User: Which surface of the target does this nanobody cover? The target is a MoaD/ThiS family protein from Flavobacterium.

Target sequence: MIIKCSVKYYGIISDIVQMDTDVAEFNSFVPTLNDVKLVLEKAYPDIKEVDYLFAVNHKLVSDLTLELKQNDEIALLPAFSGG

Starting nanobody: AVQLQASGGGFVQPGGSLRLSCAASGFTVSDYAMGWFRQAPGKEREFVSAIRWSGGSTYYADSVKGRFTISRDNSKNTVYLQMNSLRAEDTATYYCARQDDRARFRGFNEGLYEVWGQGTQVTVSS

The two are predicted to dock like this:
């Protein structure tokens, strides 16, 4: 079974990846938020320089071991603090 | 051992055709997005084409649309790139690649691919 999640990129993250929306598909039997983080930071190294947060289904999530489910929405949000 | 073996390159005149093959071992090609990338001397590696797992949606860089066709033969665990109407600017080393095992995204950045084959040279010259 393939789990599919929608992905939203905000602010400078969207500029780095050059898109606003994406789809993540998983072949692992227990996909986690950490899987998303590791793959995206490898593919787009510049996002590692951004202080950003994850949200899953409109809730901020700090626990990268969170298991992802079919149709979850994953957002990457800059944690902007004025400077 | 997970491996990709690219072959089928060669010398061809402009307007000619070649078919590249990418034979996979250690995994099933239909379970992954597979892609072709190319690199000309002195240039960065660029995306050429991709085929997604199951169902087989195909994608192409604008520079090759209508001329190149990616396909897959699951019985041979092999991905192909049929290259028609070849031009001098198609001269490059062509690499096949398999997506990252953890997660698959729509983008075609080479960093989304974790397993890479050895290149096969394509030279288009009069």

Expert: It covers a strand, around target Asp22 to Phe26, and the neighbouring helix carrying Val39, Leu40, Lys42 and Ala43. The nanobody's CDR3 loop spans both, while CDR2 reaches target Glu25. Every structure and outcome discussed here is predicted by computation, not measured. Numbering is sequential along each chain, with no antibody scheme.

User: The first candidate changes binder glycine 55 to aspartate and arginine 106 to lysine. What happens?

Expert: Gly55 has no lasting contact, while Arg106 rests against target Asp22 and shares a backbone hydrogen bond with it. The pair is predicted to be helpful and is carried forward. Lys106 keeps those contacts and adds a hydrogen bond to the backbone of target Thr21. Asp55 grazes target Lys4, whose opposite charge may suit it. Either substitution could be responsible.

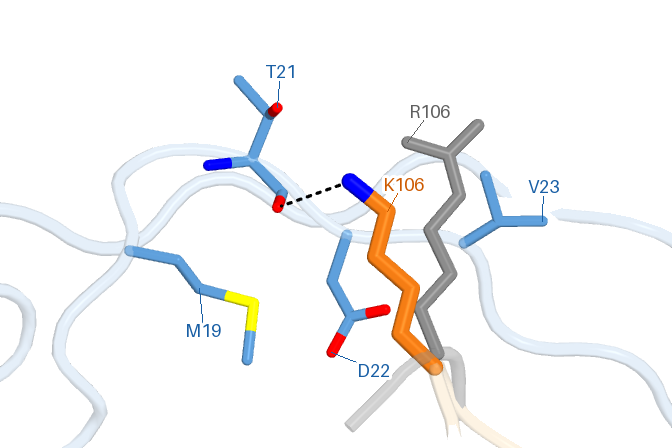
Arginine 106 to lysine near target Thr21 and Asp22, with the old side chain gray, the new one orange and target residues blue. Here and below, any dashes link polar atoms that lie close in one sampled model; the text counts only contacts that most of the models share.

User: What about arginine 52 to glutamine with serine 54 to asparagine?

Expert: Arg52 touches target Val23 and forms a salt bridge with Glu25; Ser54 touches target Ile2 and hydrogen-bonds to Glu25. Predicted binding is greatly reduced. Neither replacement holds a contact, so the likely cost is releasing target Glu25 with nothing to compensate.

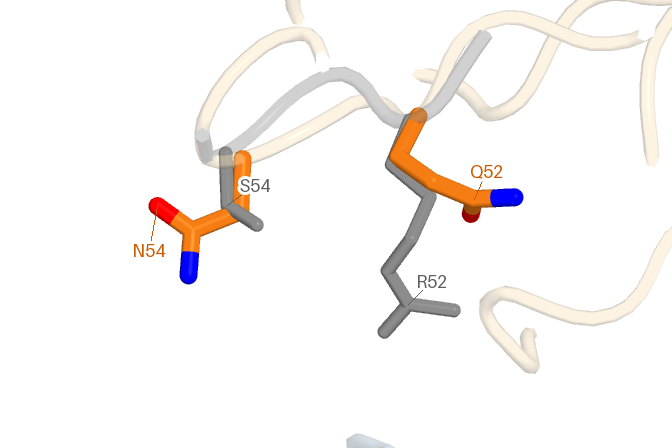
Arginine 52 to glutamine and serine 54 to asparagine, with the old binder laid onto the new pose.

User: And alanine 103 to leucine?

Expert: Ala103, in CDR3, sits against target Phe26 and Val39. The substitution is predicted to be very harmful. Leucine also reaches target Asp35, but its neighbours shift: binder Arg102 leaves target Val39 for Asn27 and Phe29, and binder Phe105 loses target Val36. The extra bulk probably unseats the loop.

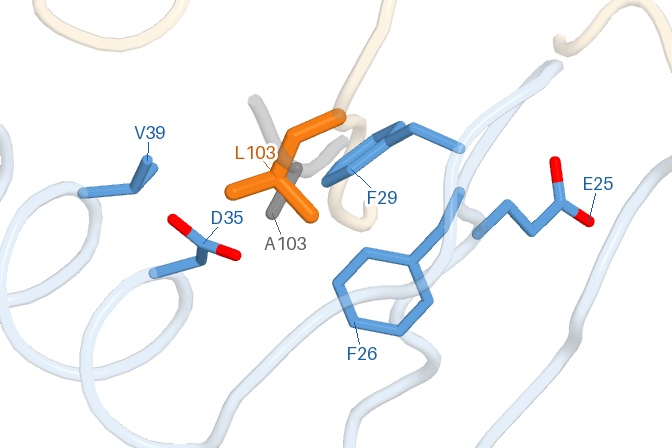
Alanine 103 to leucine beside target Phe26, Asp35 and Val39.

User: Alanine 103 to tyrosine, together with glutamate 114 to lysine?

Expert: Ala103 has the same two partners, and Glu114 in CDR3 forms a salt bridge with target Lys42. Predicted binding is reduced. Tyrosine keeps alanine's partners, but binder Arg102 and Phe105 again lose helix contacts, and Lys114 cannot make the bridge. Crowding and charge reversal may both contribute.

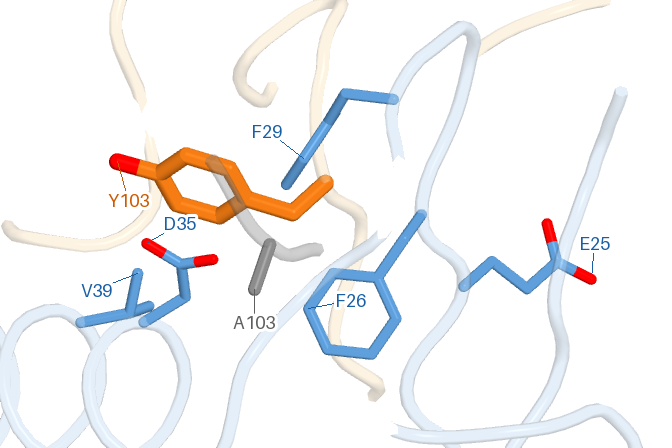
Alanine 103 to tyrosine beside target Phe26, Phe29 and Val39.

User: How about arginine 104 to tyrosine and glutamate 114 to aspartate?

Expert: Arg104 pairs its backbone with that of target Glu25, and Glu114 bridges to target Lys42. This candidate is predicted to be harmful. Tyr104 preserves the pairing, but Asp114 loses the bridge, perhaps because it is shorter, and binder Arg102 and Ala103 slip off target Val39. The two effects cannot be separated.

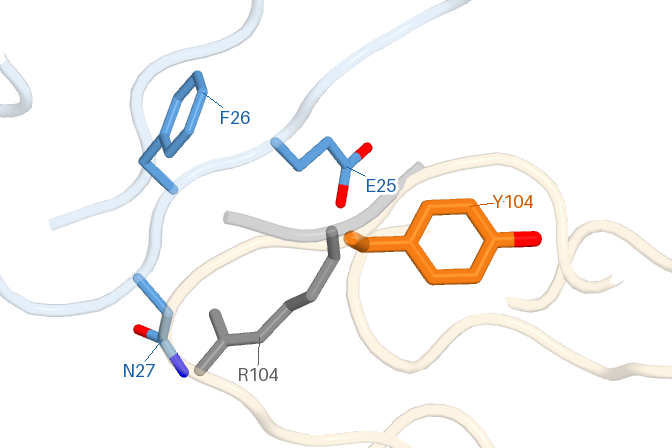
Arginine 104 to tyrosine alongside target Glu25, Phe26 and Asn27.

User: Aspartate 31 to serine, arginine 52 to phenylalanine and asparagine 109 to tyrosine?

Expert: Binder Asp31, in CDR1, brushes target Asn27; Arg52 bridges to target Glu25; and Asn109, in CDR3, lies against target Tyr44. Predicted binding is sharply reduced. Ser31 changes little, Phe52 only skims target Glu25, and Tyr109 adds target Ala43. The lost salt bridge or the replacement of Asn109 could be the cause.

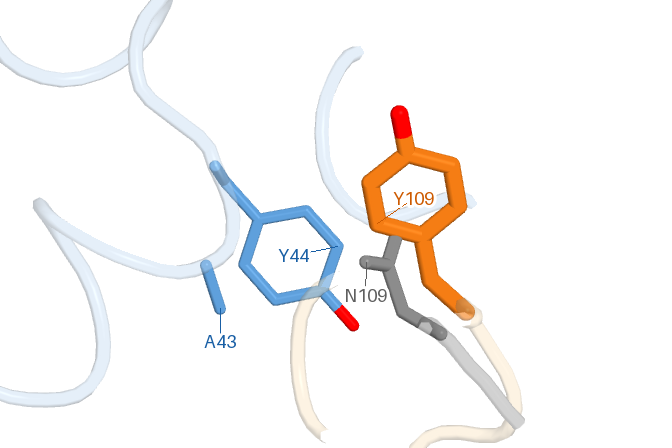
Asparagine 109 to tyrosine next to target Ala43 and Tyr44.

User: What follows from arginine 52 to isoleucine, tryptophan 53 to glycine and lysine 106 to arginine?

Expert: Arg52 and Trp53 both bond to target Glu25 and touch its Val23 and Ile2, respectively. Lys106 engages target Thr21 and Asp22. Predicted binding is improved, making this the best design so far. Ile52 and Gly53 contribute almost no contact, but binder Arg104 now forms a salt bridge with target Glu25 and a hydrogen bond with Asn27. Arg106 keeps the backbone bond to target Asp22 and leans on Val23. CDR3 seems to take over from CDR2, though no single substitution can be credited.

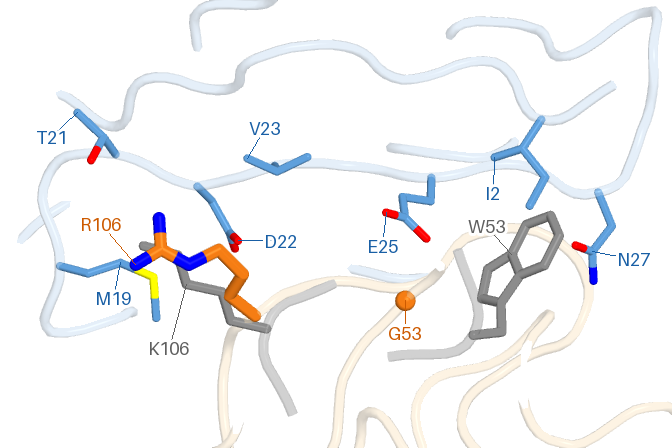
Lysine 106 to arginine and tryptophan 53 to glycine, with target Ile2, Asp22, Val23 and Glu25.

User: From that design, arginine 104 to proline?

Expert: Arg104 holds target Glu25 by backbone and side chain, and also bonds to Asn27. Proline is predicted to be very harmful, and no reliable binding pose emerges. It lacks an amide hydrogen and constrains the backbone, which probably prevents pairing with the target strand.

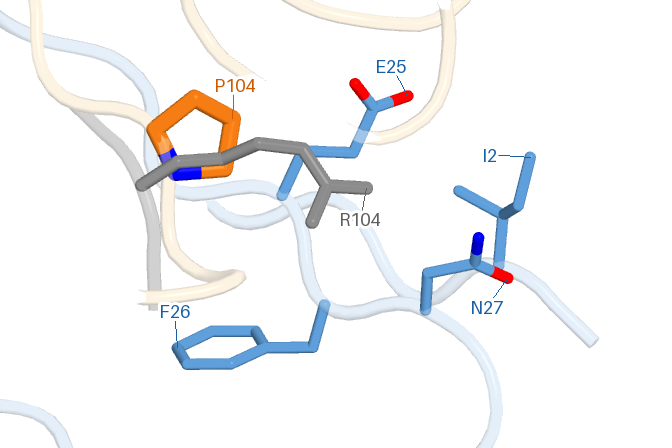
Arginine 104 to proline near target Glu25, Phe26 and Asn27.

User: Aspartate 31 to threonine, glycine 53 to arginine and phenylalanine 105 to glutamine?

Expert: Binder Asp31 and Gly53 only graze the target, whereas Phe105 nestles among target Asp22, Ala24, Val36, Val39 and Leu40. Predicted binding is greatly reduced, and the complex cannot be placed with confidence. Putting a polar amide in that mostly hydrophobic patch is the likeliest cause, although it is not isolated.

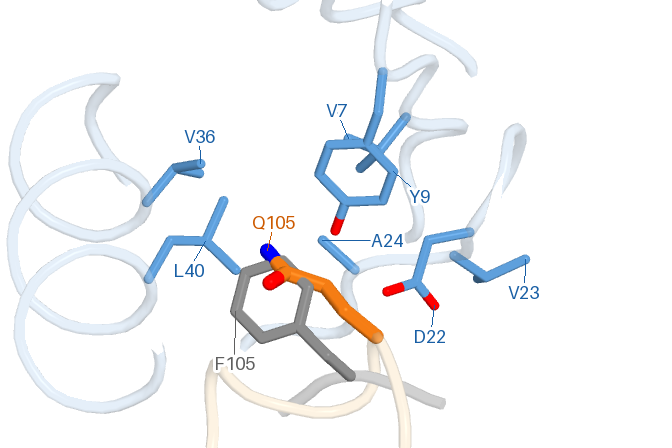
Phenylalanine 105 to glutamine, laid onto the earlier design's pose, among target Ala24, Val36 and Leu40.

User: What does alanine 103 to valine do?

Expert: Ala103 still touches target Phe26 and Val39. Valine is predicted to be harmful. It keeps both and adds target Ala24, while binder Asp101 gains a backbone hydrogen bond to target Asn27. Despite those gains, even a small branched side chain may fit less comfortably than a methyl group.

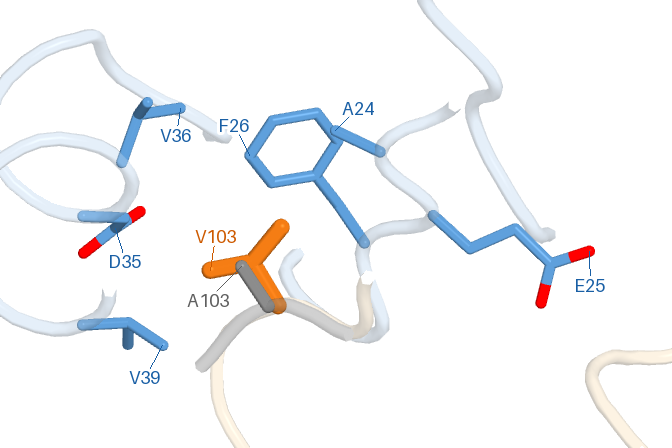
Alanine 103 to valine among target Ala24, Phe26 and Val39.

User: Arginine 106 to isoleucine with glycine 107 to tryptophan?

Expert: Arg106 lies along target Asp22 and Val23, and Gly107 lightly touches target Met19, Asp22 and Tyr44. The pair is predicted to be very harmful, leaving no dependable pose. Tryptophan may not fit glycine's space, and branched isoleucine may disturb the strand contacts.

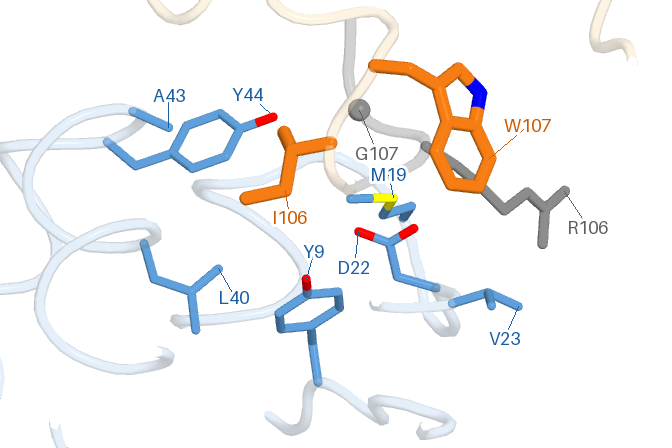
Arginine 106 to isoleucine and glycine 107 to tryptophan near target Met19, Asp22, Val23 and Tyr44.

User: And phenylalanine 108 to isoleucine?

Expert: Phe108, in CDR3, makes only glancing contact with target Tyr44. Predicted binding is reduced. Isoleucine has no persistent target contact, but so small a difference hardly explains the result. The ring might support the loop's shape.

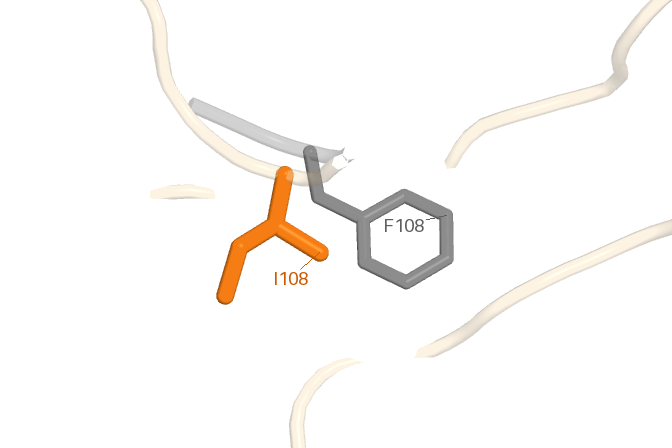
Phenylalanine 108 to isoleucine, with no target residue close enough to be drawn.

User: Arginine 104 to histidine plus arginine 106 to tyrosine?

Expert: Arg104 engages target Glu25 and Asn27, and Arg106 engages target Asp22 and Val23. Predicted binding is essentially unchanged, so the best design so far stays. His104 retains only the backbone pairing, while Tyr106 adds hydrogen bonds to target Glu25 and the backbone of Val23. Those gains may offset the lost salt bridge.

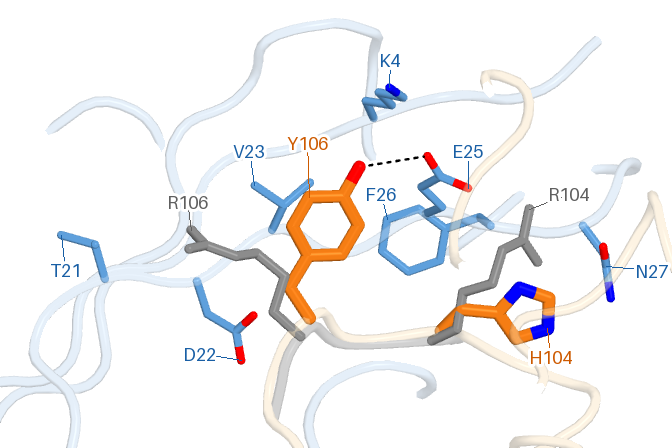
Arginine 104 to histidine and arginine 106 to tyrosine along target Asp22, Val23 and Glu25.

User: How does asparagine 109 to threonine fare?

Expert: Asn109 rests on target Tyr44. The substitution is predicted to be very harmful. Threonine keeps that contact and adds target Ala43, so the contacts do not explain the loss. Asparagine may favor a loop conformation that threonine adopts poorly.

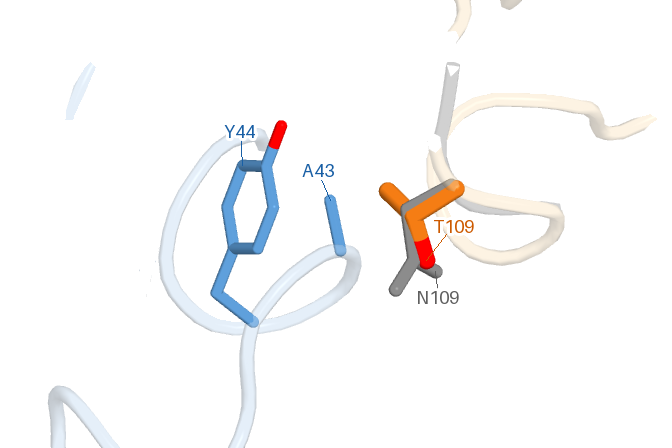
Asparagine 109 to threonine beside target Ala43 and Tyr44.

User: Aspartate 100 to arginine, glycine 107 to glutamine and leucine 112 to tyrosine?

Expert: All are in CDR3. Asp100 touches target Val39 and forms a salt bridge with Lys42, Gly107 skims the surface, and Leu112 meets target Ala43. Predicted binding is strongly reduced, and the pose becomes uncertain. Arg100 could repel target Lys42, while the other two replacements could crowd the interface.

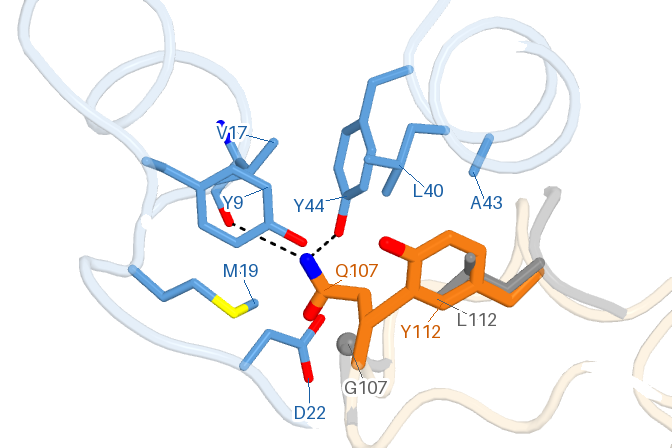
Leucine 112 to tyrosine and glycine 107 to glutamine near target Met19, Ala43 and Tyr44.

User: What about phenylalanine 105 to arginine with arginine 106 to glycine?

Expert: Phe105 fills the patch between the target's strand and helix, and Arg106 follows the strand. This candidate is predicted to be very harmful, with no trustworthy pose. Burying a charge among hydrophobic residues is probably costly, and glycine may loosen the loop too.

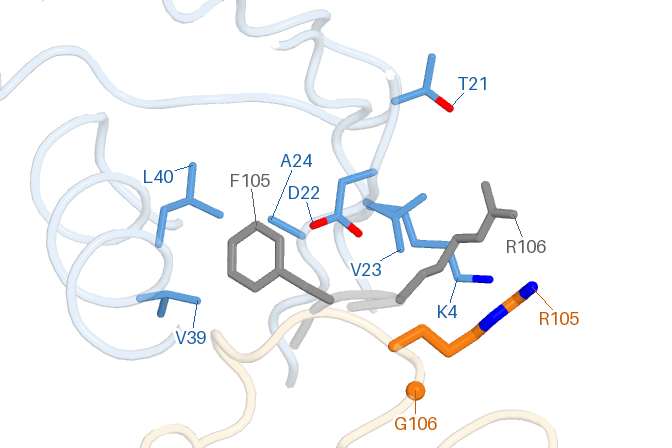
Phenylalanine 105 to arginine and arginine 106 to glycine with target Asp22, Val23, Val39 and Leu40.

User: Alanine 103 to methionine?

Expert: Alanine's partners are target Phe26 and Val39. Predicted binding is greatly reduced. Methionine extends to target Phe29, but binder Asp100 and Arg102 lose target Val39, and Asp100's bridge to target Lys42 breaks. The longer side chain appears to push this stretch off the helix.

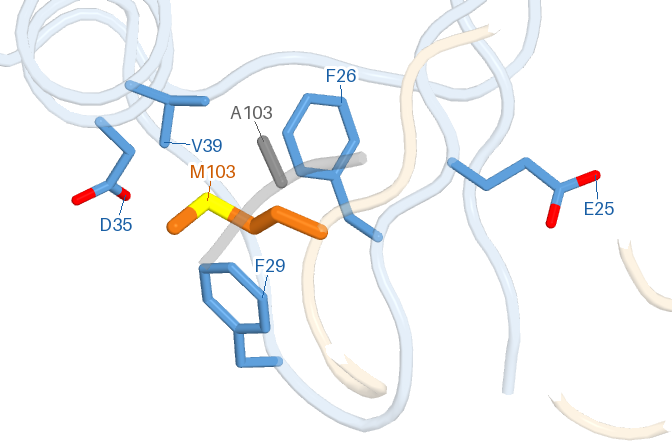
Alanine 103 to methionine beside target Phe26, Phe29 and Val39.

User: And arginine 104 to tyrosine on its own?

Expert: Arg104 has its backbone pairing and salt bridge with target Glu25, plus the bond to Asn27. The substitution is predicted to be helpful and is kept. Tyr104 preserves the pairing, lies against target Glu25 and hydrogen-bonds to it. Binder Arg106 takes up the salt bridge, despite nearing the positive target Lys4. This shared grip may explain the gain. The earlier candidate with Tyr104 also carried Asp114 and differed at 52, 53 and 106, so context seems to matter.

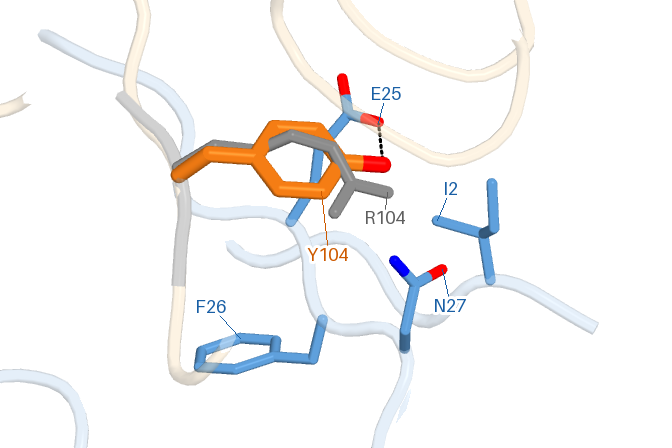
Arginine 104 to tyrosine with target Ile2, Glu25 and Asn27.

User: Aspartate 100 to tyrosine, phenylalanine 105 to arginine and asparagine 109 to isoleucine?

Expert: Asp100 bridges to target Lys42, Phe105 occupies the hydrophobic patch, and Asn109 touches target Tyr44. Predicted binding is sharply reduced, and no convincing pose remains. Losing the bridge, burying a charge or reshaping the loop could each contribute.

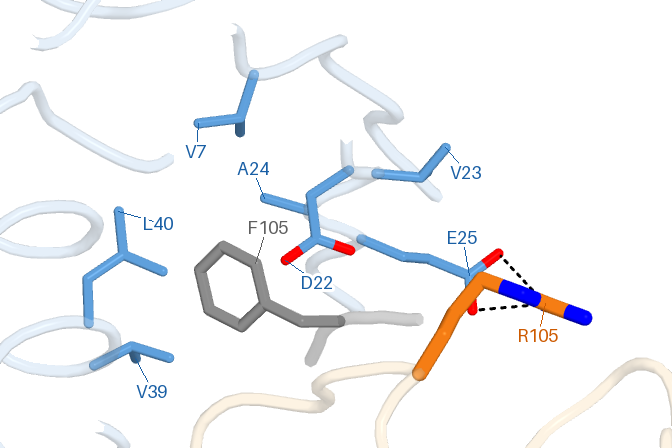
Phenylalanine 105 to arginine among target Ala24, Val39 and Leu40.

User: Which design is best overall?

Expert: It combines arginine 52 to isoleucine, tryptophan 53 to glycine, glycine 55 to aspartate and arginine 104 to tyrosine, with position 106 back to arginine. Its predicted binding is greatly improved over the start, and its interface is modelled with confidence.

Final sequence: AVQLQASGGGFVQPGGSLRLSCAASGFTVSDYAMGWFRQAPGKEREFVSAIIGSDGSTYYADSVKGRFTISRDNSKNTVYLQMNSLRAEDTATYYCARQDDRAYFRGFNEGLYEVWGQGTQVTVSS

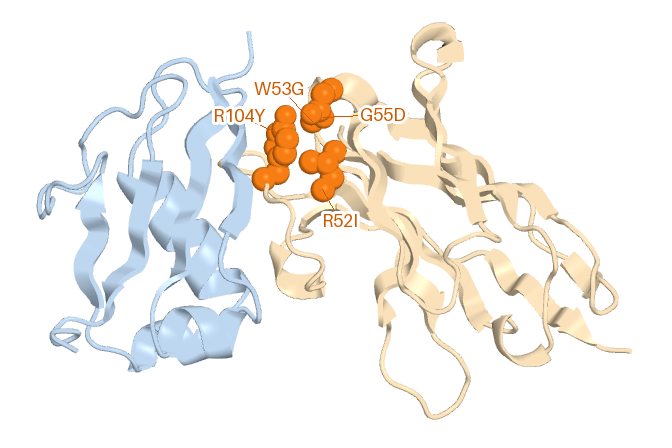
The whole final complex, with the target pale blue, the binder pale orange and side chains that differ from the start as orange spheres.

User: So what does this target want from a binder?

Expert: The predictions favor a CDR3 that hydrogen-bonds along the target strand through positions 104 and 106 and sets the hydrophobic ring of Phe105 against target Ala24, Val36, Val39 and Leu40. They favor polar partners for target Glu25, best supplied here by Tyr104 and Arg106, and acidic residues facing the target's lysines: Asp100 for Lys42 and Asp55 for Lys4. Position 103 does best as alanine, while Asn109 and Leu112 cover the area around target Tyr44, with Phe108 worth keeping nearby.

They disfavor enlarging Ala103, proline at 104, isoleucine at 108 and threonine at 109. Polar or charged residues at 105, bulk at 107 and replacing Asp100 or Glu114 also look unfavorable, though that evidence comes only from combined substitutions. Extra contacts alone do not ensure better predicted binding, especially when they displace the rest of the loop.